Target, a bacterial PIN domain-containing protein: MNGRSFVDTNVLVYTDDHDSPEKRRRALEVVSQCRRKRNGVVSTQVLQEYFVTTTRKLGVVAEVARRKTEIFGRLQLVTPGLDDILGAIDLHRLHGLSFWDALVVRSALVSGCSRLFSEDLQDGRRFERLEVVNPFAR

Starting binder, a 118-residue nanobody: EVQLVESGGGLVQPGGSLRLSCAASGFTISHYFMSWVRQAPGKGLEWIGRISSEGGTNYNPSLQSLVTISRDNSKNTLYLQMNSLRAEDTATYYCARSERAFSDFDYWGQGTTVTVSS

Modelled complex:
């Protein structure tokens, strides 16, 4: 079963978090698996948040962060449009998610993902056929 | 006008427990990530943990066994339970709001001071 997996920002950020070595190791494993299976998906939102977070909070040099953003962007890349913004607003209102979490969920749904790798949402939660998987829960 | 007001600080004996509150107004806390952060005298900010909009918690690994974050959505109030307090837990404790786990905090409380002293 080769379902598509959406990778949330926090998973990508952990690949640079040397102060959290166990989470870093697990995040690197998740990303590597998505690359080998060619089933990983990210969005422009995720890449934008990755760059800002790693350069502002982890001290990653902008040149390095830019290169990693380019590499992560070689996964399948979703670009949210107006319909996705409106869909995220609907999810935000209906499910009580933050808007940014709702936009991640919306992006994963419209790109046909069966899994969403994220620490920020409850492990095992389902949105239609999409299942949240927290790779750090164990 | 978003406001966060911490309370429940004070003097406590080593080994004791304390529950801090953060009353929120101007927004619904279950729509945001809420964090506790502390600052010991002469030290930088130390992140304690957060509760997601979905209710899942994540903690600073060094504090995980000592603290519990919870909320009461009907009172729009965030809580921090601290146990087995030590002198190094003396700090000003803040609650803070963010849109996502790693995003910047957009609103902070003024803090409540906890002193652990015999």
């Amino acid at each position: 079963m080769n379902g598509r997996s959406f990778v949330d920002t926090n998973v990508l950020v952990y690949t640079d978090d040397h102060d959290s070595p166990e989470k870093r190791r697990r995040a690197l494993e998740v990303v590597s698996q998505c690359r080998r299976k060619r089933n990983g998906v990210v969005s422009t939102q995720v890449l934008q948040e990755y760059f800002v977070t790693t350069t502002r909070k982890l001290g990653v040099v902008a040149e390095v962060a830019r290169r990693k953003t380019e590499i992560f962007g070689r996964l399948q890349l979703v670009t949210p449009g107006l319909d996705d913004i409106l869909g995220a607003i609907d999810l935000h209102r209906l499910h009580g998610l933050s808007f940014w979490d709702a936009l991640v969920v919306r992006s994963a749904l419209v790109s046909g993902c069966s899994r969403l790798f994220s620490e920020d949402l409850q492990d095992g939660r389902r949105f239609e056929r999409l299942e949240v998987v927290n790779p750090f829960a164990r | 006008e978003v406001q966060l007001v911490e309370s429940g600080g004070g003097l406590v004996q080593p080994g004791g427990s304390l529950r801090l509150s953060c009353a929120a107004s101007g927004f619904t806390i279950s729509h945001y990530f809420m964090s506790w952060v502390r600052q010991a005298p002469g030290k930088g900010l130390e992140w304690i943990g957060r509760i997601s909009s979905e209710g899942g918690t994540n903690y600073n690994p060094s504090l995980q066994s000592l603290v519990t974050i919870s909320r009461d959505n009907s009172k729009n109030t965030l809580y921090l339970q601290m146990n087995s307090l030590r002198a190094e837990d003396t700090a000003t404790y803040y609650c803070a709001r963010s849109e996502r786990a790693f995003s910047d905090f957009d609103y902070w409380g003024q803090g409540t001071t906890v002193t652990v002293s015999s």

Numbering runs sequentially along each chain, without an antibody scheme. The target site offered an acidic cluster (D8, E49, D101) near W100, a partly hydrophobic patch (N10, V13, Y14, T53), basic R56 and K57, and stretches spanning G96 to S98 and E119 to R125.

None of these binders was made or assayed; their structures and binding outcomes were all predicted. Each step modified the current lead, initially the starting binder. Throughout, substituted residues are the binder's and their contact partners are the target's.

## Step 1: S53L, F102E

S53 grazed target G96 to S98 and D101, while F102 rested on the hydrophobic patch. I'd call this pair a predicted loser for binding. No reliable pose emerged to explain why, although a charge plausibly suited that patch poorly.

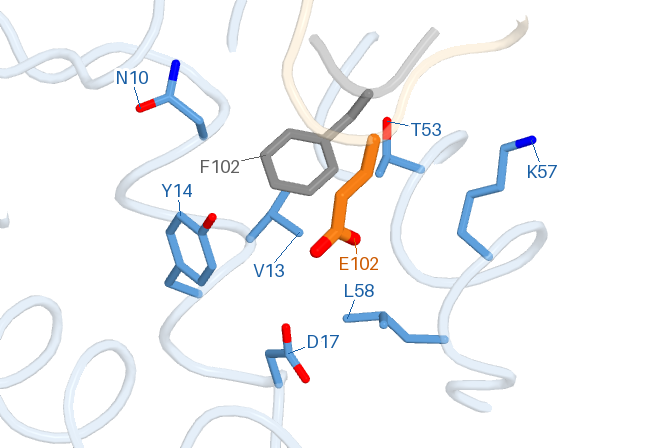
F102E near target V13, Y14 and T53, with the old side chain gray, the new orange and target residues blue. Dashes in these pictures mark polar contacts in a single prediction; a bond that most other predictions lack is treated as absent in the text.

## Step 2: F33H, E54F, F102Y

F33 touched target D101 and D120, E54 salt-bridged R125, and F102 covered the patch. The predicted binding verdict was favorable, and all three were carried forward. H33 hydrogen-bonded to D101, F54 lay along D120 to Q122, and Y102 hydrogen-bonded to Y14. These polar gains may have outweighed the salt bridges lost from binder positions 50 and 54.

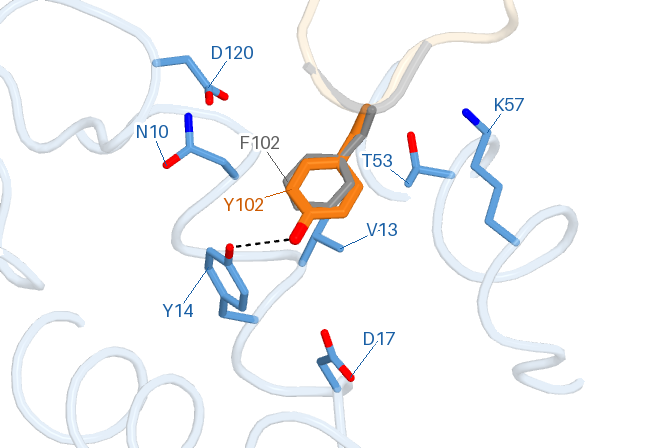
F102Y beside target N10, V13, Y14 and T53.

## Step 3: H33F, G56V

H33 hydrogen-bonded to target D101; G56 had no lasting contact. Carrying these substitutions, the binder was predicted to bind worse than the current lead. V56 reached D120 and Q122, and binder R50 regained its salt bridges, but F33 could only lean on D101. That carboxylate probably preferred a polar partner.

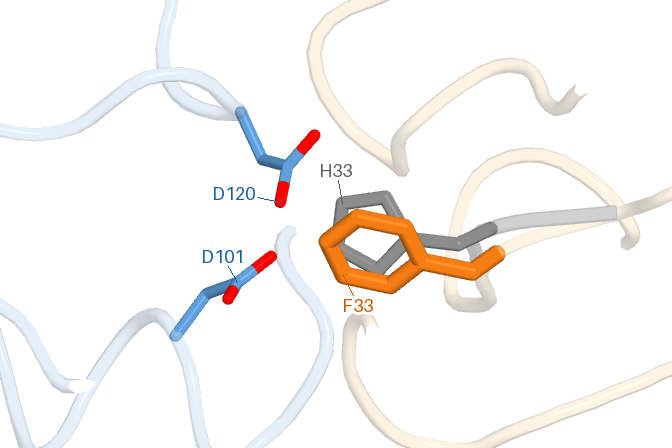
H33F beside target D101 and D120.

## Step 4: F54D, G56V

F54 lay along target D120 to Q122, while G56 lacked a steady partner. The computed outcome was a much more stable complex, which became the current lead. D54 salt-bridged R125 and hydrogen-bonded with Q122, V56 covered D120 to Q122, and binder R50 again bridged E119 and D120. A short acid and a compact hydrophobe apparently complemented this stretch, though neither was tried alone.

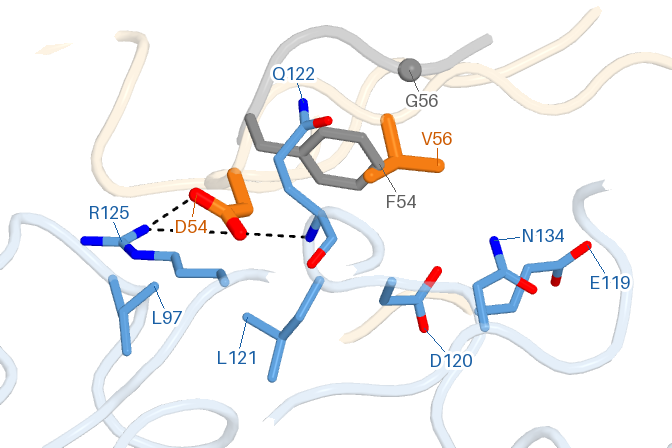
F54D and G56V among target D120, L121, Q122 and R125.

## Step 5: V56T, D104E

V56 covered target D120 to Q122, and D104 paired with R56 and K57. The variant was predicted to be strongly affinity-lowering. T56 only skimmed the loop, and E104 kept just the R56 bridge. Trading a methyl for a hydroxyl may have loosened packing, while the longer acid perhaps fitted K57 poorly.

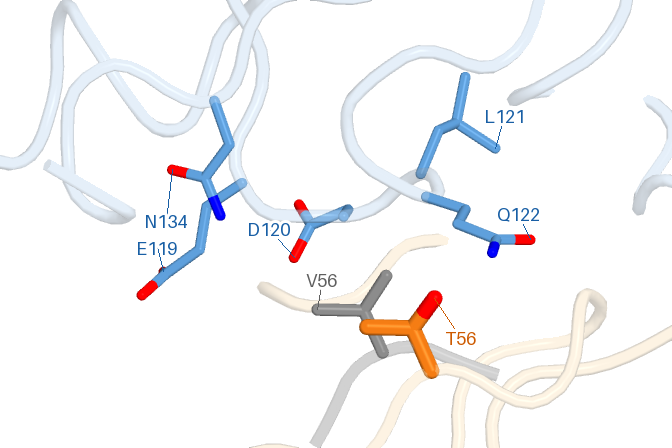
V56T beside target D120, L121 and Q122.

## Step 6: V56Y, N58Q

V56 sat against target D120 to Q122, and N58 against E119. I'd call these predicted losers by a wide margin. Q58 gained a hydrogen bond to E119, but Y56 made only glancing contact, and binder H33 and S52 stopped packing against D120. The ring was probably too large for valine's place.

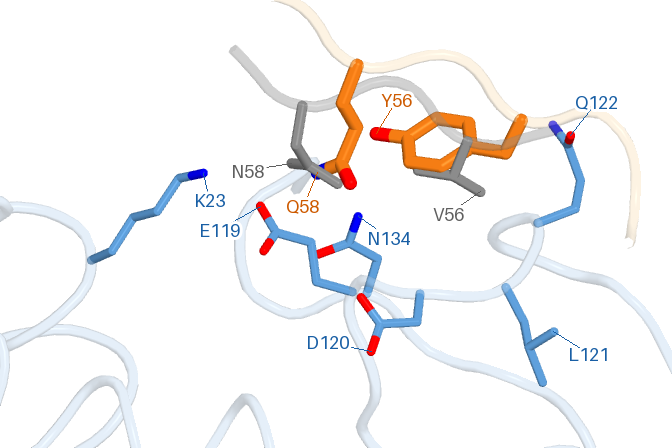
V56Y and N58Q near target E119, D120 and Q122.

## Step 7: H31F, R100G, Y102P

H31 touched target H92 and G96, R100 bridged the acidic cluster, and Y102 occupied the patch. For this trio, the modelled binding verdict was unfavorable. F31 kept the same partners, G100 lost all steady contact, and P102 shifted to E49, V52 and T53. Removing the positive charge and the patch's aromatic cover could both have mattered.

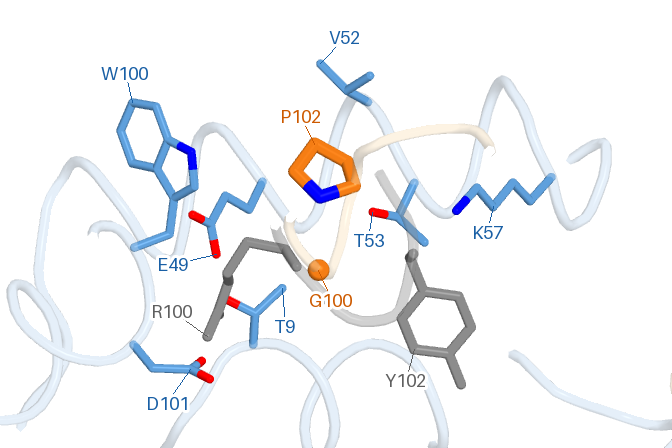
Y102P and R100G near target E49, T53, W100 and D101.

## Step 8: V56G, A101R

V56 covered target D120 to Q122, whereas A101 only brushed D120. With both substitutions, the binder was expected to bind far worse than the current lead. R101 bridged E119 and D120 and hydrogen-bonded to Y14, but G56 scarcely reached the loop and binder R50 lost its E119 bridge. The new salt bridges apparently could not offset those losses.

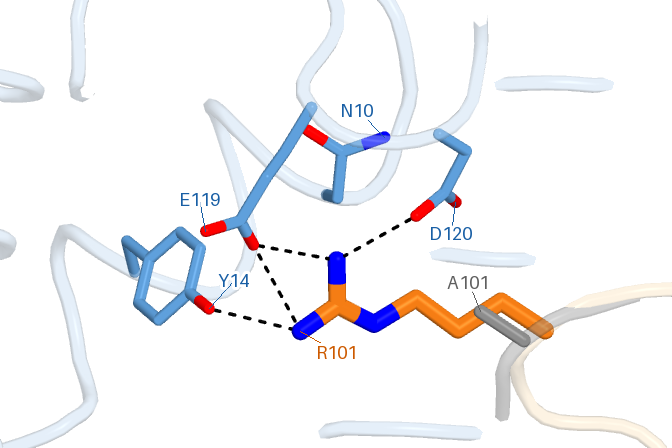
A101R among target N10, Y14, E119 and D120.

## Step 9: H31L, D54W

H31 rested on target H92 and G96; D54 held Q122 and R125. The predicted outcome was a greatly destabilized complex. Without a trustworthy pose, contacts offered no explanation, though tryptophan necessarily removed the charge that had paired with R125.

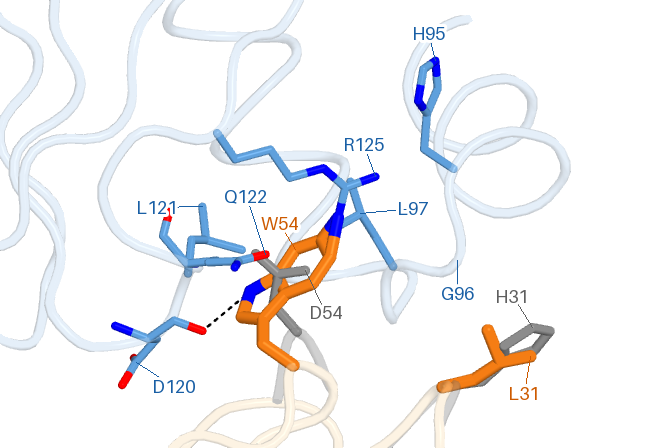
D54W and H31L near target G96, L97, Q122 and R125.

## Step 10: S52N, D54N

S52 hydrogen-bonded to the backbone of target D120, and D54 bridged R125. This variant was computed to lower affinity sharply. It could not be placed confidently, so crowding at position 52 and lost charge at 54 remained guesses.

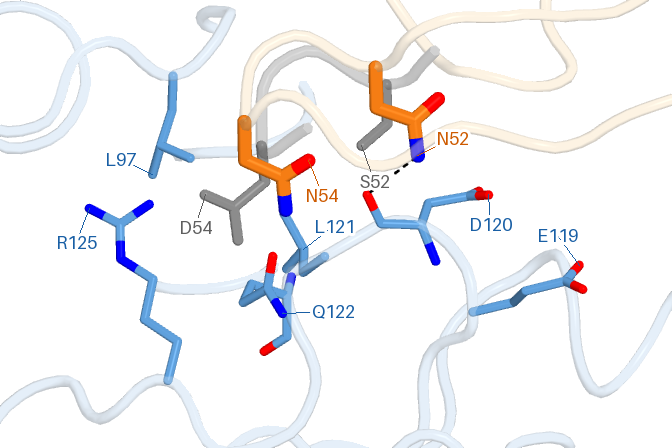
D54N and S52N near target D120, Q122 and R125.

## Step 11: S30R, D54E

S30 brushed target G96, while D54 engaged L97, L121, Q122 and R125. I'd call this pair a heavy loser for predicted binding. R30 hydrogen-bonded to the H95 backbone and E54 retained the R125 bridge, but packing against Q122 disappeared, as did binder G55's bond to it. Length therefore seemed to matter alongside charge.

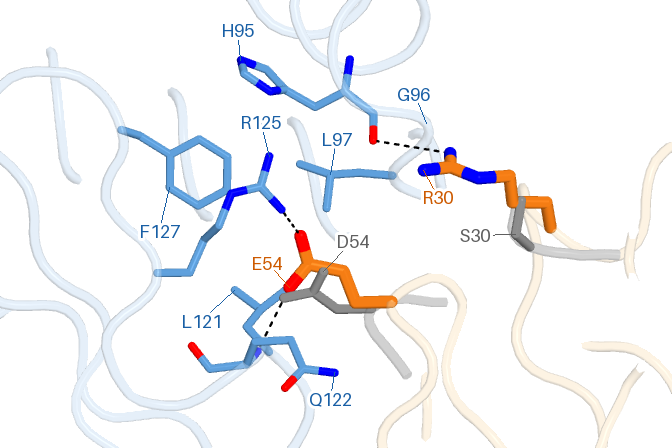
D54E and S30R near target H95, Q122 and R125.

## Step 12: H33F, S53L, S103P

H33 and S53 hydrogen-bonded to target D101, S53 also nestled against L97 and S98, and S103 grazed K57. Here the predicted binding verdict was strongly unfavorable. No dependable pose emerged, as with S53L in step 1, hinting that leucine overfilled a tight space.

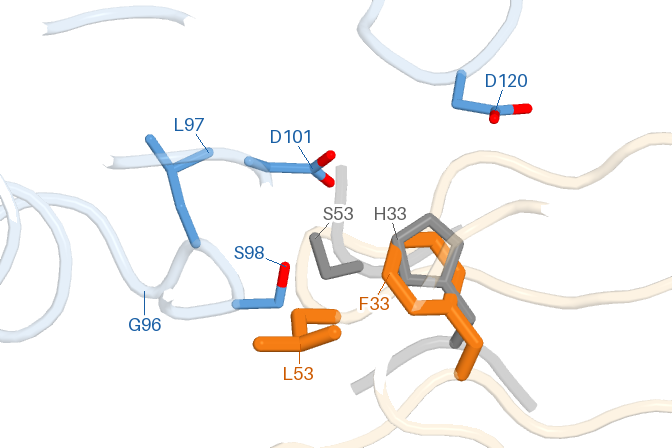
S53L and H33F near target L97, S98, D101 and D120.

## Step 13: N58T, Y102F

N58 touched target E119, and Y102 touched N10, V13 and T53. Carrying both substitutions, the binder was predicted to bind better and became the current lead. T58 made only faint contacts, while F102 added packing against Y14, and the backbones of binder F102 and S103 bonded to K57. Without its hydroxyl, the ring may have seated better in this background.

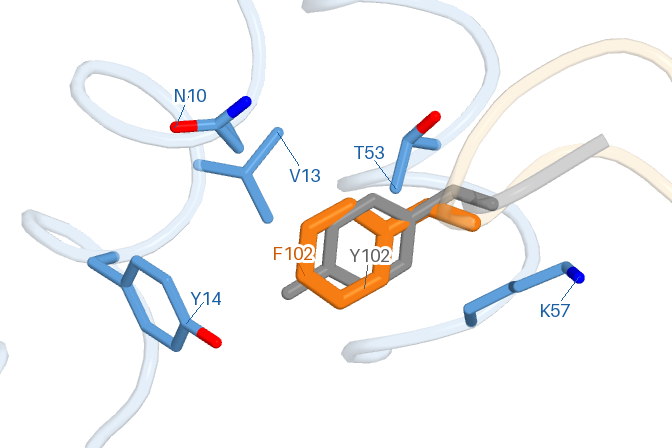
Y102F among target N10, V13, Y14, T53 and K57.

## Step 14: S53N, F102L

S53 fitted against target L97, S98 and D101; F102 covered the patch. The modelled outcome was a less stable complex. N53 kept only the D101 bond, and L102 no longer reached Y14. Asparagine was perhaps too large, and leucine too small.

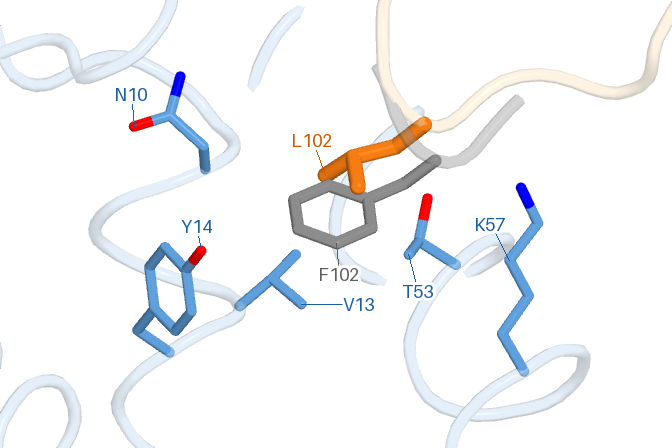
F102L beside target V13, Y14 and T53.

## Step 15: S53T, S103D

S53 hydrogen-bonded to target S98 and D101, and the S103 backbone to K57. The variant was predicted to be strongly affinity-lowering. T53 retained only D101, while D103 hardly met K57 despite their opposite charges. Even an extra methyl may have crowded position 53, though binder F102 also lost its K57 bond.

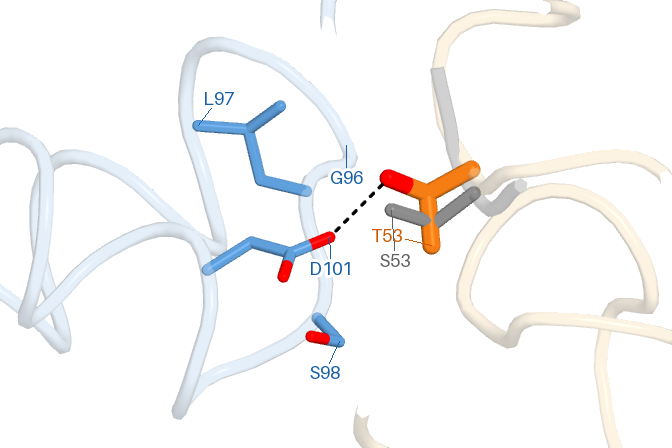
S53T beside target L97, S98 and D101.

## Step 16: R50Y, G55D, D104N

R50 bridged target E119 and D120, G55 skimmed Q122, and D104 bridged K57. I'd call this trio a major loser for predicted binding. Y50 hydrogen-bonded to D120 and the D55 backbone to Q122, while N104 merely grazed R56 and K57. Hydrogen bonds were probably poor replacements for the charge pairs.

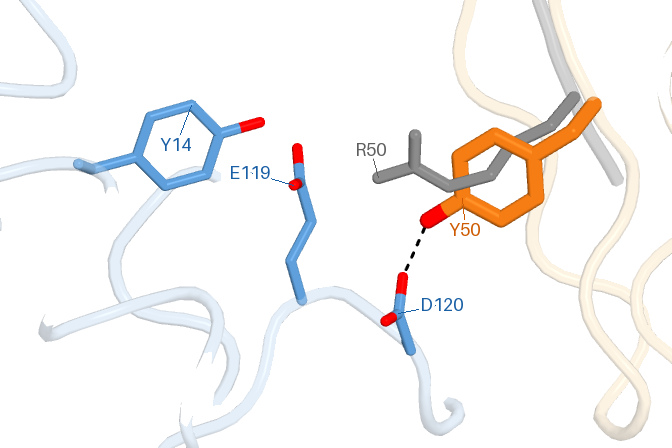
R50Y near target Y14, E119 and D120.

## Step 17: H31G, D54E

H31 lay against target H92 and G96, and D54 held Q122 and R125. For this pair, the computed binding verdict was very unfavorable. G31 gave up histidine's packing, and E54 kept Q122 and R125 but lost L97. As in step 11, glutamate may have been too long, although it again came with another substitution.

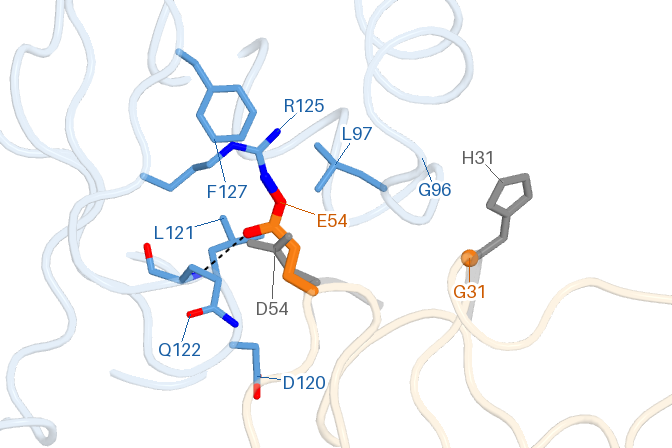
D54E and H31G near target G96, L97, Q122 and R125.

## What the target wanted

The best design came from step 13: EVQLVESGGGLVQPGGSLRLSCAASGFTISHYHMSWVRQAPGKGLEWIGRISSDGVTTYNPSLQSLVTISRDNSKNTLYLQMNSLRAEDTATYYCARSERAFSDFDYWGQGTTVTVSS

It differed from the start by F33H, E54D, G56V and N58T, with position 102 back at phenylalanine. It was predicted to bind far better than the start, through an interface modelled with moderate confidence.

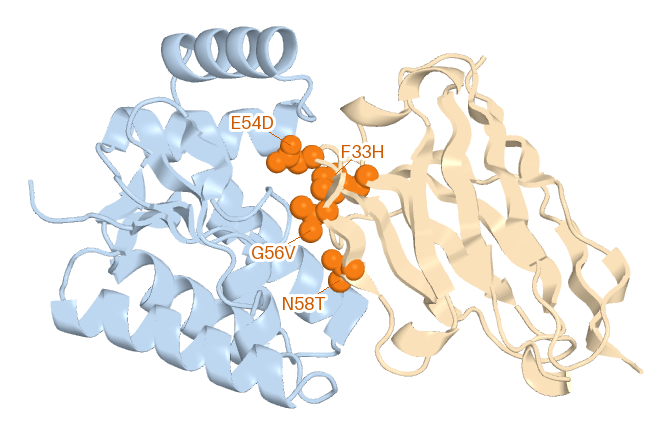
The whole final complex, target pale blue and binder pale orange, with side chains that differ from the start as orange spheres.

Because substitutions always came in groups, individual preferences remained inferences. The predictions favored matched charges: binder R50 against target E119 and D120, binder R100 in the acidic cluster, and binder D104 against target K57. In the binder's CDR2 loop they favored small serines at 52 and 53, a short aspartate at 54 facing target Q122 and R125, and a compact, nonpolar valine at 56. Elsewhere they favored histidine at 31 for packing, histidine at 33 to hydrogen-bond with target D101, and an aromatic ring at 102 on the hydrophobic patch. Binder E99, which held target S98 and W100, was never varied.

The predictions disfavored designs that enlarged 52 or 53, lengthened or neutralized D54, made 56 polar, bulky or bare, or gave up the ring at 102 or the charges at 50, 100 and 104.